The binder covers a surface of the molybdopterin synthase sulfur carrier subunit from Pucciniales that comprises an exposed β-strand, the loops flanking it and the end of a neighbouring helix. The binder is a nanobody (VHH), numbered sequentially along the chain and not by an antibody scheme. All structures and effects on binding are computational predictions, not measurements.

Target sequence: MASDSLVTILLFASARSSVPGEPTSIKLQLPNVTPQSLISVRMVREALEGHARVSGWNTFPDILRRSAFAVDDQMIPIDQEAHAKVELENVLAVIPPVSGG

Starting nanobody: QVQLQESGGGLVQTGGSLRLSCKASGRTSSLSSIAWSRQAPGKQREFVASIRLSDGSTYYSGSVKGRFTVSRDNAKETVYLQMNDLKPEDSAVYYCAAYEYSPSGDELSLYVYWGRGTQVTVSS

Predicted structure:
Amino acid sequence: MASDSLVTILLFASARSSVPGEPTSIKLQLPNVTPQSLISVRMVREALEGHARVSGWNTFPDILRRSAFAVDDQMIPIDQEAHAKVELENVLAVIPPVSGG
Amino acid sequence: QVQLQESGGGLVQTGGSLRLSCKASGRTSSLSSIAWSRQAPGKQREFVASIRLSDGSTYYSGSVKGRFTVSRDNAKETVYLQMNDLKPEDSAVYYCAAYEYSPSGDELSLYVYWGRGTQVTVSS
Repeated sequence: MASDSLVTILLFASARSSVPGEPTSIKLQLPNVTPQSLISVRMVREALEGHARVSGWNTFPDILRRSAFAVDDQMIPIDQEAHAKVELENVLAVIPPVSGG
Repeated sequence: QVQLQESGGGLVQTGGSLRLSCKASGRTSSLSSIAWSRQAPGKQREFVASIRLSDGSTYYSGSVKGRFTVSRDNAKETVYLQMNDLKPEDSAVYYCAAYEYSPSGDELSLYVYWGRGTQVTVSS
């Protein structure tokens, strides 16, 4: 790959605490993506799931499955993720469900 | 920074066995896992198996569990995929991928590096 295409993803609450080291943000490389490539929220979700699976994160996969994404503070319905465009300068967030619900 | 080299693919009869190798070189100390995926013509790439480098834990897709074994040679930075009882539906290009977990301060960078793939063809 000629250069890295990193997507910024903020982590909060249980999403943050379920990742080893409890980082506030993730810089996620998407393979085979150039600045001209169409990136969707679904692609971001799937890449995160892949990392979590192969890295053995015990809790994060379940949290992520129940979470929604936001792109620049705009919540993305789960059924719209395949059509939700992501630009590399966007800031995404994993929004876990409200506790107690 | 990380280069992956697959080997061991080839033509084999149904019921046969093959052993694939994935040698990682370069800056390998930050790698967290090595995984195998495969892609048959006209299909999406699918997860096959992985090994976590810190403790050797292994994970398998349902379609290969019981027939395939992933293992690691720590001294050679090599991960293997032993494939037994091969079936025509196992025919695909097999790719290894190395996953990197790179923390810095409050930020975590996640990278994946792919090999070029090796063809496995299972004949009836």

In the starting model, CDR3 residues Asp106 to Val112 run alongside target Thr24 to Gln29, pairing through backbone hydrogen bonds. Nanobody Ser33, Phe47, Ser50 and Tyr99 gather around target Val54 on the helix. Each variant carries mutations in the nanobody and is compared with its parent, the best design up to that point.

## Variant 1

The combination of p.Tyr99Phe, p.Leu110His and p.Val112Arg in CDR3 is predicted to be strongly deleterious. In the parent, Tyr99 lies against target His51 and Val54, Leu110 against target Ile26, Leu28 and His51, and Val112 against target Pro31. The variant cannot be placed reliably, so its contacts are unknown. Polar side chains may suit these largely nonpolar sites poorly, although the lost tyrosine hydroxyl could also matter.

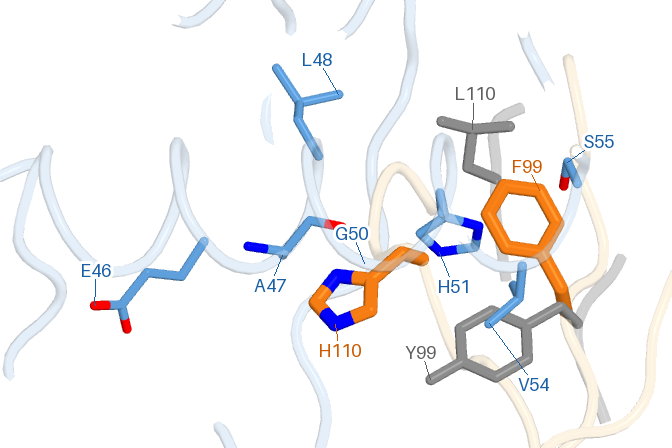
Mutations p.Leu110His and p.Tyr99Phe are overlaid on the parent's pose near target Leu48, His51 and Val54, with old side chains in gray, new ones in orange and target residues in blue. These views use one predicted model apiece and draw its polar contacts as dashes; a bond that most other predictions lack is treated as absent in the text.

## Variant 2

With p.Arg52Leu in CDR2 and p.Tyr101Gln in CDR3, the nanobody is predicted to bind more tightly. Arg52 only grazes target Ser55 and Gly56, whereas Leu52 settles against Ser55. Gln101 forms a hydrogen bond to the same serine, where Tyr101 has no consistent contact. Both mutations engage the end of the helix, and either could account for the gain. This variant becomes the parent.

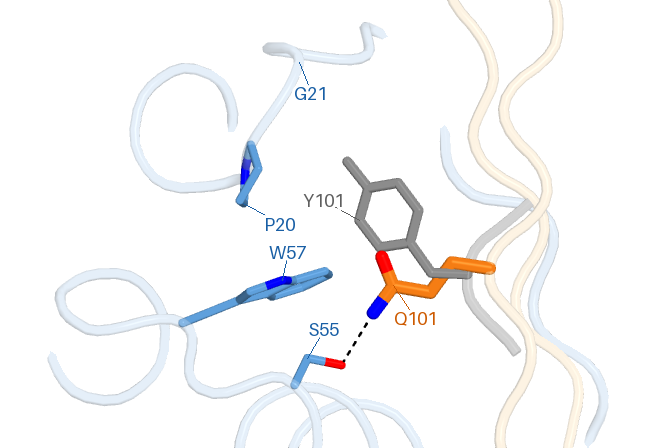
Mutation p.Tyr101Gln is shown with target Pro20, Gly21, Ser55 and Trp57.

## Variant 3

Together, p.Leu52Gln, p.Glu107Gln and p.Val112Tyr are predicted to be very harmful. Gln52 stays on target Ser55 and adds a hydrogen bond to the Val54 backbone. Tyr112 extends to target His51 and bonds to the Ala47 backbone. Gln107 still lies against target Lys27 but lacks the complementary charge. Contacts are retained or added, so they do not explain the decline.

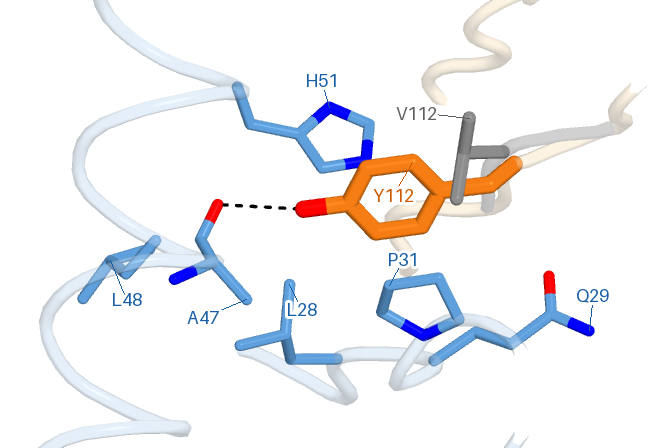
Mutation p.Val112Tyr is shown among target Gln29, Pro31, Ala47 and His51.

## Variant 4

The CDR3 mutations p.Leu108Ile, p.Ser109Val and p.Tyr111Phe yield a design predicted to bind much more weakly. Ile108 keeps the leucine's contacts with target Pro23 and Trp57, and Val109 meets target Lys27 more fully than serine does. However, Phe111 loses target Leu6, and nanobody Asp106 loses its backbone bond to target Ser25. The paired strand may sit less well with these side chains.

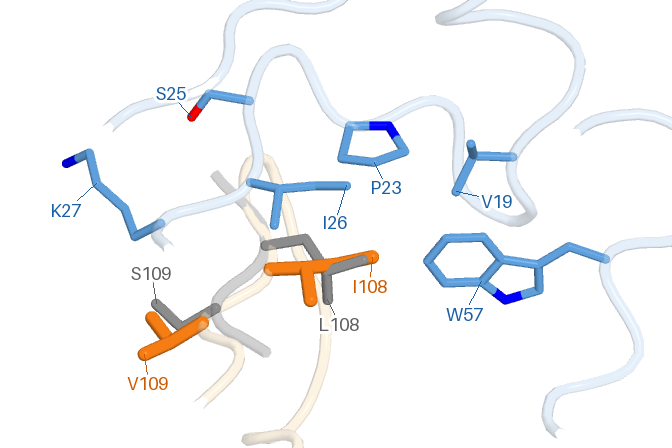
Mutations p.Leu108Ile and p.Ser109Val appear beside target Pro23, Ile26, Lys27 and Trp57.

## Variant 5

Combining p.Ser50Pro in CDR2 with p.Leu108Ile and p.Tyr111Phe is predicted to be deleterious. Pro50 remains on target Val54, and Phe111 on target Leu6 and Gln29, while Ile108 exchanges target Trp57 for Ile26. The two mutations shared with variant 4 may carry a cost, but neither is tested alone.

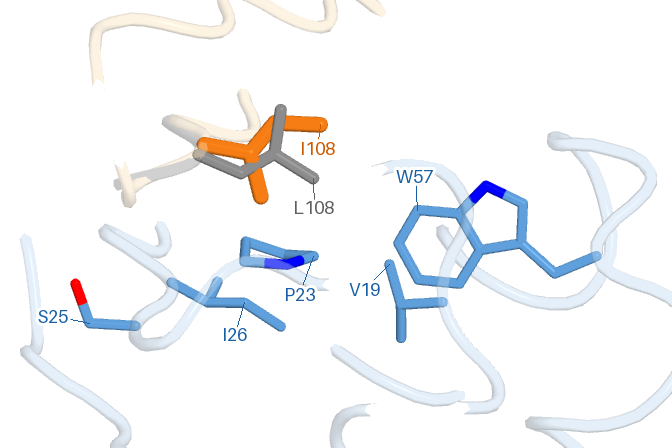
Mutation p.Leu108Ile is shown with target Val19, Pro23, Ile26 and Trp57.

## Variant 6

The pair p.Tyr99Val and p.Asp106Ser is predicted to be highly deleterious. In the parent, Tyr99 covers target His51 and Val54, and Asp106 pairs with target Thr24 and Ser25. No dependable binding geometry emerges for the variant. Valine may be too short to replace the aromatic ring, though its effect cannot be separated from that of the serine.

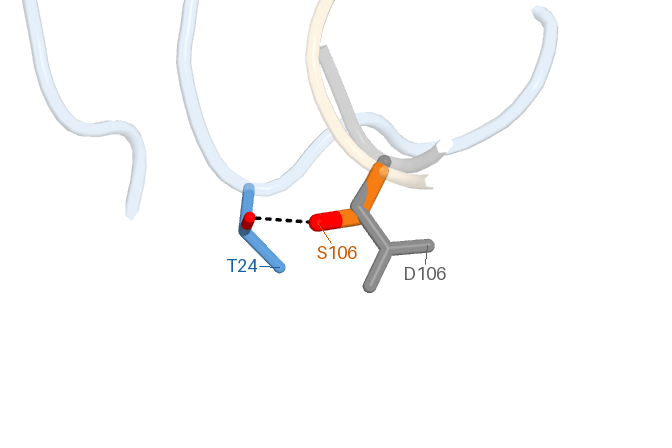
Mutation p.Asp106Ser appears next to target Thr24.

## Variant 7

A nanobody carrying p.Gln101Leu, p.Asp106Gly and p.Tyr111Arg is predicted to bind far more weakly. Leu101 touches target His51, but its side chain cannot hydrogen-bond to Ser55. Gly106 keeps only its backbone pairing with target Thr24. Arg111 trades target Leu6 for Pro31, which nanobody Val112 no longer contacts. These losses along CDR3 plausibly add up.

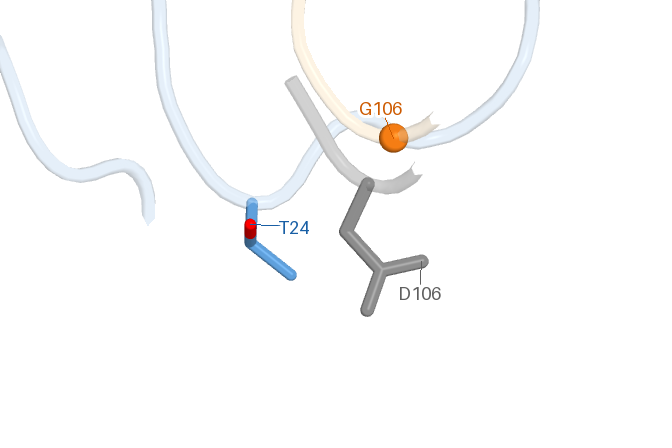
Mutation p.Asp106Gly is shown with target Thr24.

## Variant 8

The set of p.Ser33Val in CDR1 with p.Pro103Tyr and p.Ser109Thr in CDR3 is predicted to be beneficial. Val33 offers target Val54 a more hydrophobic partner than serine. Tyr103 rests on target Pro20 and hydrogen-bonds to its backbone, whereas Pro103 makes no sustained contact. Thr109, a good strand former, lies against target Leu6 and Lys27, where serine only skims the lysine.

Elsewhere, nanobody Ala35 meets target Val54, Ser50 bonds to that residue's backbone, and Leu108 reaches target Ile26. The gain cannot be assigned to any one mutation, and all three are carried forward in the new parent.

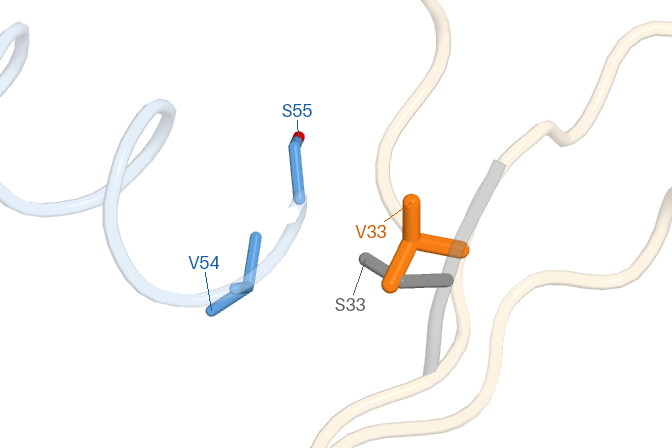
Mutation p.Ser33Val appears beside target Val54 and Ser55.

## Variant 9

Introducing p.Tyr59Val in CDR2 and p.Leu110Ile is predicted to be very harmful. Tyr59 lies across target Ser55 and Gly56, while the shorter valine scarcely reaches the target. Ile110 keeps the leucine's partners. Nanobody Gln101 and Glu107 gain hydrogen bonds to target His51 and Ser25, respectively, but Tyr103 no longer rests on target Pro20. Losing the ring at position 59 is a plausible cause.

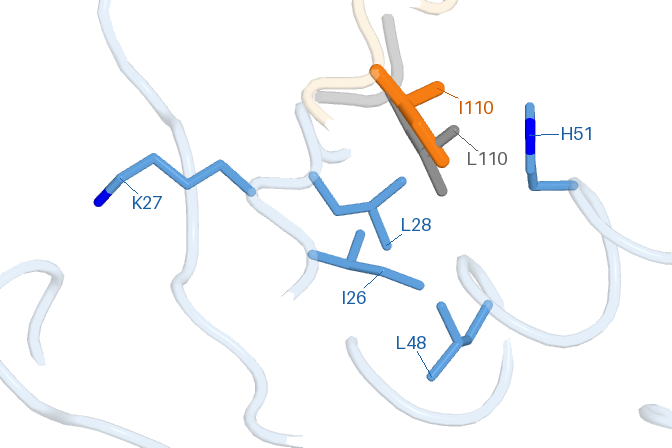
Mutation p.Leu110Ile is shown among target Ile26, Leu28, Leu48 and His51.

## Variant 10

With p.Tyr59Asn and p.Glu107Asp, binding is predicted to be much weaker. Asn59 gives up the tyrosine's contacts with target Ser55 and Gly56 and merely brushes Arg53. Asp107 hydrogen-bonds to target Ser25 but leaves Lys27. Both side chains are smaller, and the new bond apparently fails to offset the lost packing.

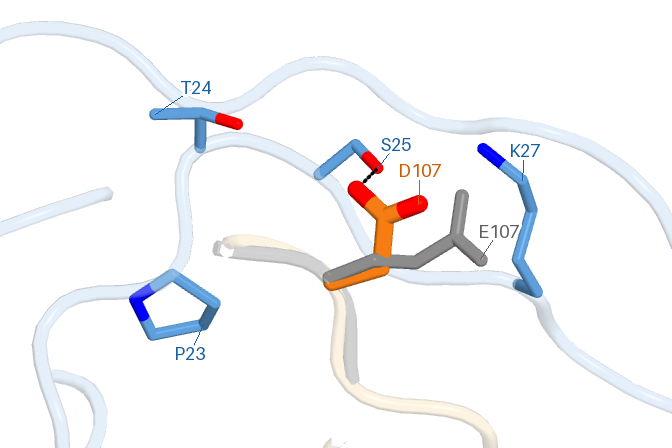
Mutation p.Glu107Asp appears with target Thr24, Ser25 and Lys27.

## Variant 11

Mutations p.Val33Ile, p.Tyr99Ala and p.Tyr103Leu are jointly predicted to be strongly deleterious. The modelled complex is too uncertain for contacts to be assigned. Alanine removes the ring that covers target His51 and Val54, leucine lacks a hydroxyl to offer target Pro20, and isoleucine adds bulk beside target Val54. Any of these could contribute.

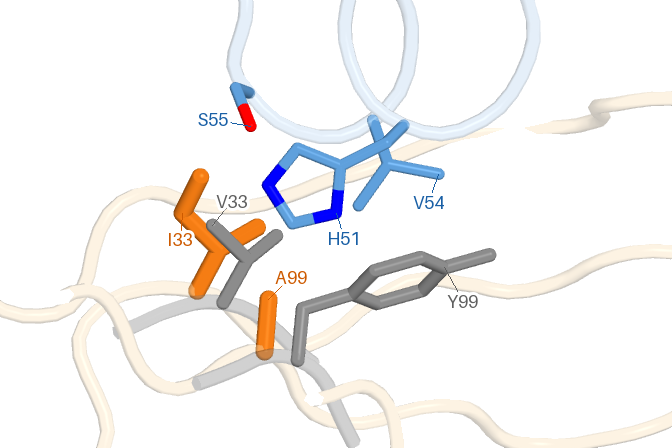
Mutations p.Val33Ile and p.Tyr99Ala are shown with target His51, Val54 and Ser55.

## Variant 12

The variant with p.Tyr99Leu, p.Asp106Glu and p.Leu110Phe is predicted to bind far more weakly. Leu99 keeps target His51 but loses Val54, while Glu106 reproduces the aspartate's contacts. Phe110 retains the leucine's partners and adds target Trp57. Reduced coverage of the helix, or crowding between strand and helix, may be responsible.

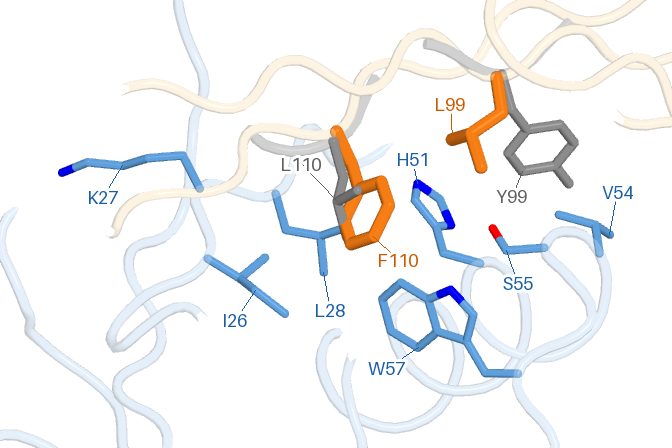
Mutations p.Leu110Phe and p.Tyr99Leu appear among target Ile26, Leu28, His51, Val54 and Trp57.

## Variant 13

The reversion p.Leu52Arg, together with p.Asp106Gly and p.Val112Ile, is predicted to be very harmful. Arg52 makes only glancing contact with target Ser55, and Ile112 moves from target Pro31 to His51. Gly106 loses the packing against target Thr24 and the backbone bond to Ser25. As in variant 7, glycine may loosen the start of the paired strand, though it is isolated in neither case.

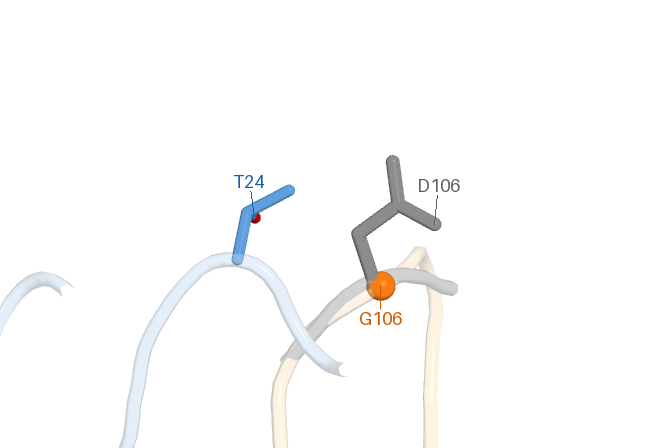
Mutation p.Asp106Gly appears beside target Thr24.

## Variant 14

Pairing p.Tyr99Trp with p.Glu107Asp is predicted to be highly deleterious. Trp99 still covers target His51 and Val54. Asp107 replaces packing against target Lys27 with a salt bridge and also bonds to target Ser25, while nanobody Gln101 gains contact with target His51. These apparently favorable contacts leave the outcome unexplained.

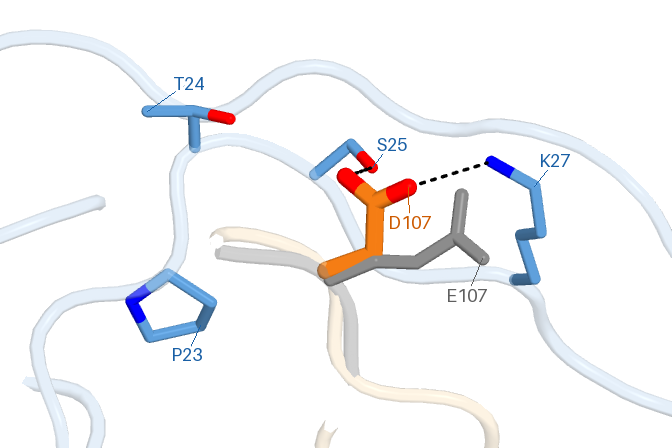
Mutation p.Glu107Asp is shown near target Pro23, Ser25 and Lys27.

## Variant 15

A design bearing p.Tyr59Ile and p.Leu110Lys is predicted to bind much more weakly. Ile59 only skims the helix end that tyrosine covers. Lys110 keeps the backbone pairing and touches target His51 and Trp57, but leaves Ile26 and Leu28, a hydrophobic patch that probably disfavors a charge. Nanobody Gln101 also loses its bond to target Ser55, and Tyr103 its packing against target Pro20.

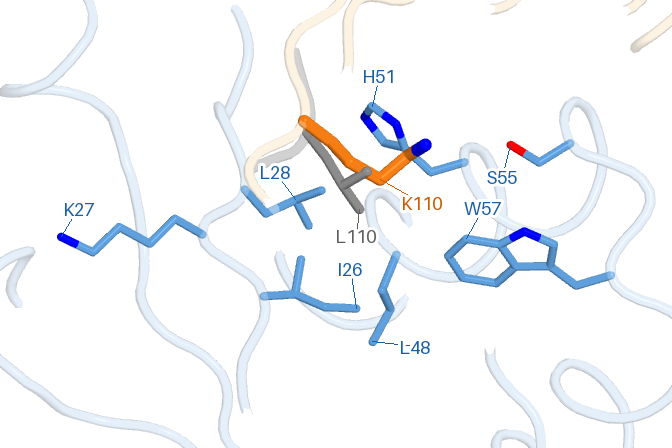
Mutation p.Leu110Lys appears among target Ile26, Leu28, His51 and Trp57.

## Variant 16

The aromatic mutations p.Glu107Trp and p.Leu110Tyr are predicted to be strongly deleterious. Trp107 spreads over target Ser25 and Lys27 but removes the negative charge beside the lysine. Tyr110, like phenylalanine in variant 12, adds target Trp57 to the leucine's contacts. No partner is lost, so the contacts give no clear explanation, although excess bulk is a possibility.

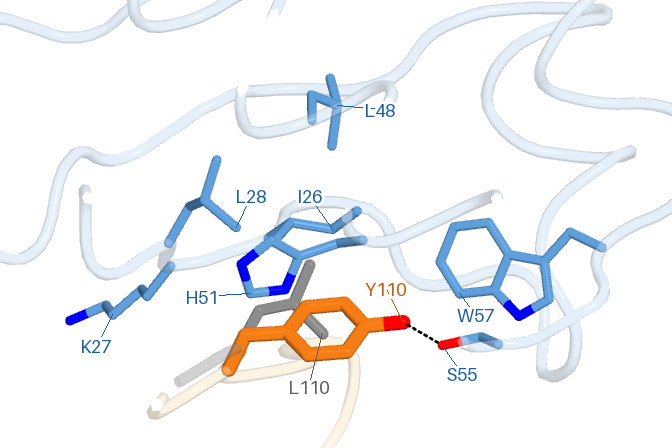
Mutation p.Leu110Tyr is shown with target Ile26, Leu28, His51 and Trp57.

## Variant 17

The combination of p.Asp106Pro and p.Glu107Gly is predicted to be neutral. Pro106 preserves the interactions with target Thr24 but, lacking an amide hydrogen, loses the backbone bond to Ser25. Gly107 gives up target Lys27. Neither acidic side chain nor the lost bond therefore seems indispensable, though proline's rigidity may offset a cost. The parent is retained.

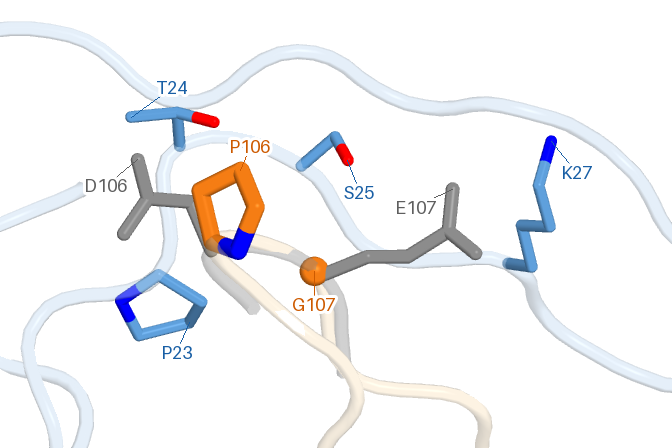
Mutations p.Asp106Pro and p.Glu107Gly appear alongside target Pro23, Thr24, Ser25 and Lys27.

## Variant 18

Together, p.Tyr59Leu, p.Thr109Glu and p.Leu110Ile are predicted to be very harmful. Leu59 hardly reaches the helix end, and Ile110 keeps the leucine's contacts. Glu109 loses target Leu6 and only grazes Lys27 despite their opposite charges. Nanobody Leu52 and Tyr103 also stop resting on target Ser55 and Pro20, respectively, which suggests a broadly looser interface.

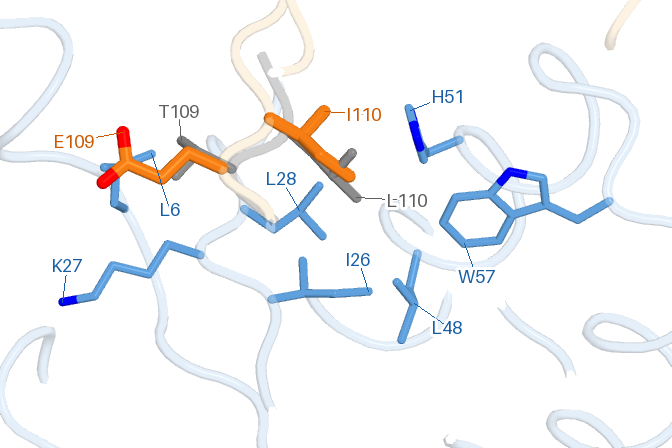
Mutations p.Leu110Ile and p.Thr109Glu are shown with target Leu6, Ile26, Lys27 and Leu28.

## Resulting design and target preferences

The best design is variant 8, which carries p.Ser33Val, p.Arg52Leu, p.Tyr101Gln, p.Pro103Tyr and p.Ser109Thr. It is predicted to bind much more tightly than the starting nanobody, and its interface is modelled with confidence.

Final nanobody: QVQLQESGGGLVQTGGSLRLSCKASGRTSSLSVIAWSRQAPGKQREFVASILLSDGSTYYSGSVKGRFTVSRDNAKETVYLQMNDLKPEDSAVYYCAAYEQSYSGDELTLYVYWGRGTQVTVSS

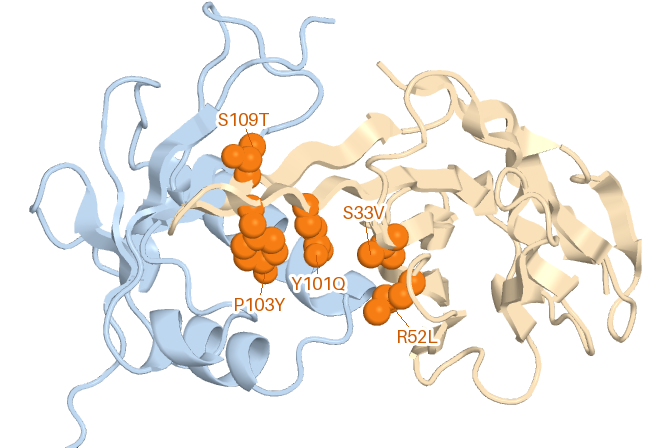
The final complex is shown with the target in pale blue, the nanobody in pale orange and side chains that differ from the start as orange spheres.

The predictions favor a binder whose CDR3 pairs with the backbone of target Thr24 to Gln29. Along that stretch, the preferred design places Leu108 and Leu110 against the hydrophobic surface around target Ile26, Thr109 and Tyr111 against target Leu6, and Val112 against target Pro31. At the helix, nanobody Val33, Ala35, Phe47, Ser50 and Tyr99 form a mostly nonpolar enclosure for target Val54. Target Ser55 is met by aliphatic Leu52, aromatic Tyr59 and hydrogen-bonding Gln101, while Tyr103 extends the interface to target Pro20.

The predictions disfavor every variant that replaces nanobody Tyr59, Tyr99 or Leu110, even conservatively, as well as those with glycine at 106 or changes at 108, 111 or 112. Positions 106 and 107 do tolerate a proline–glycine pair. Because mutations always occur in groups, these preferences are inferences. On balance, the predictions favor keeping tyrosine at 59 and 99 and leucine at 110, and avoiding smaller side chains at 59 and charged or bulky ones at 110, even where they add contacts.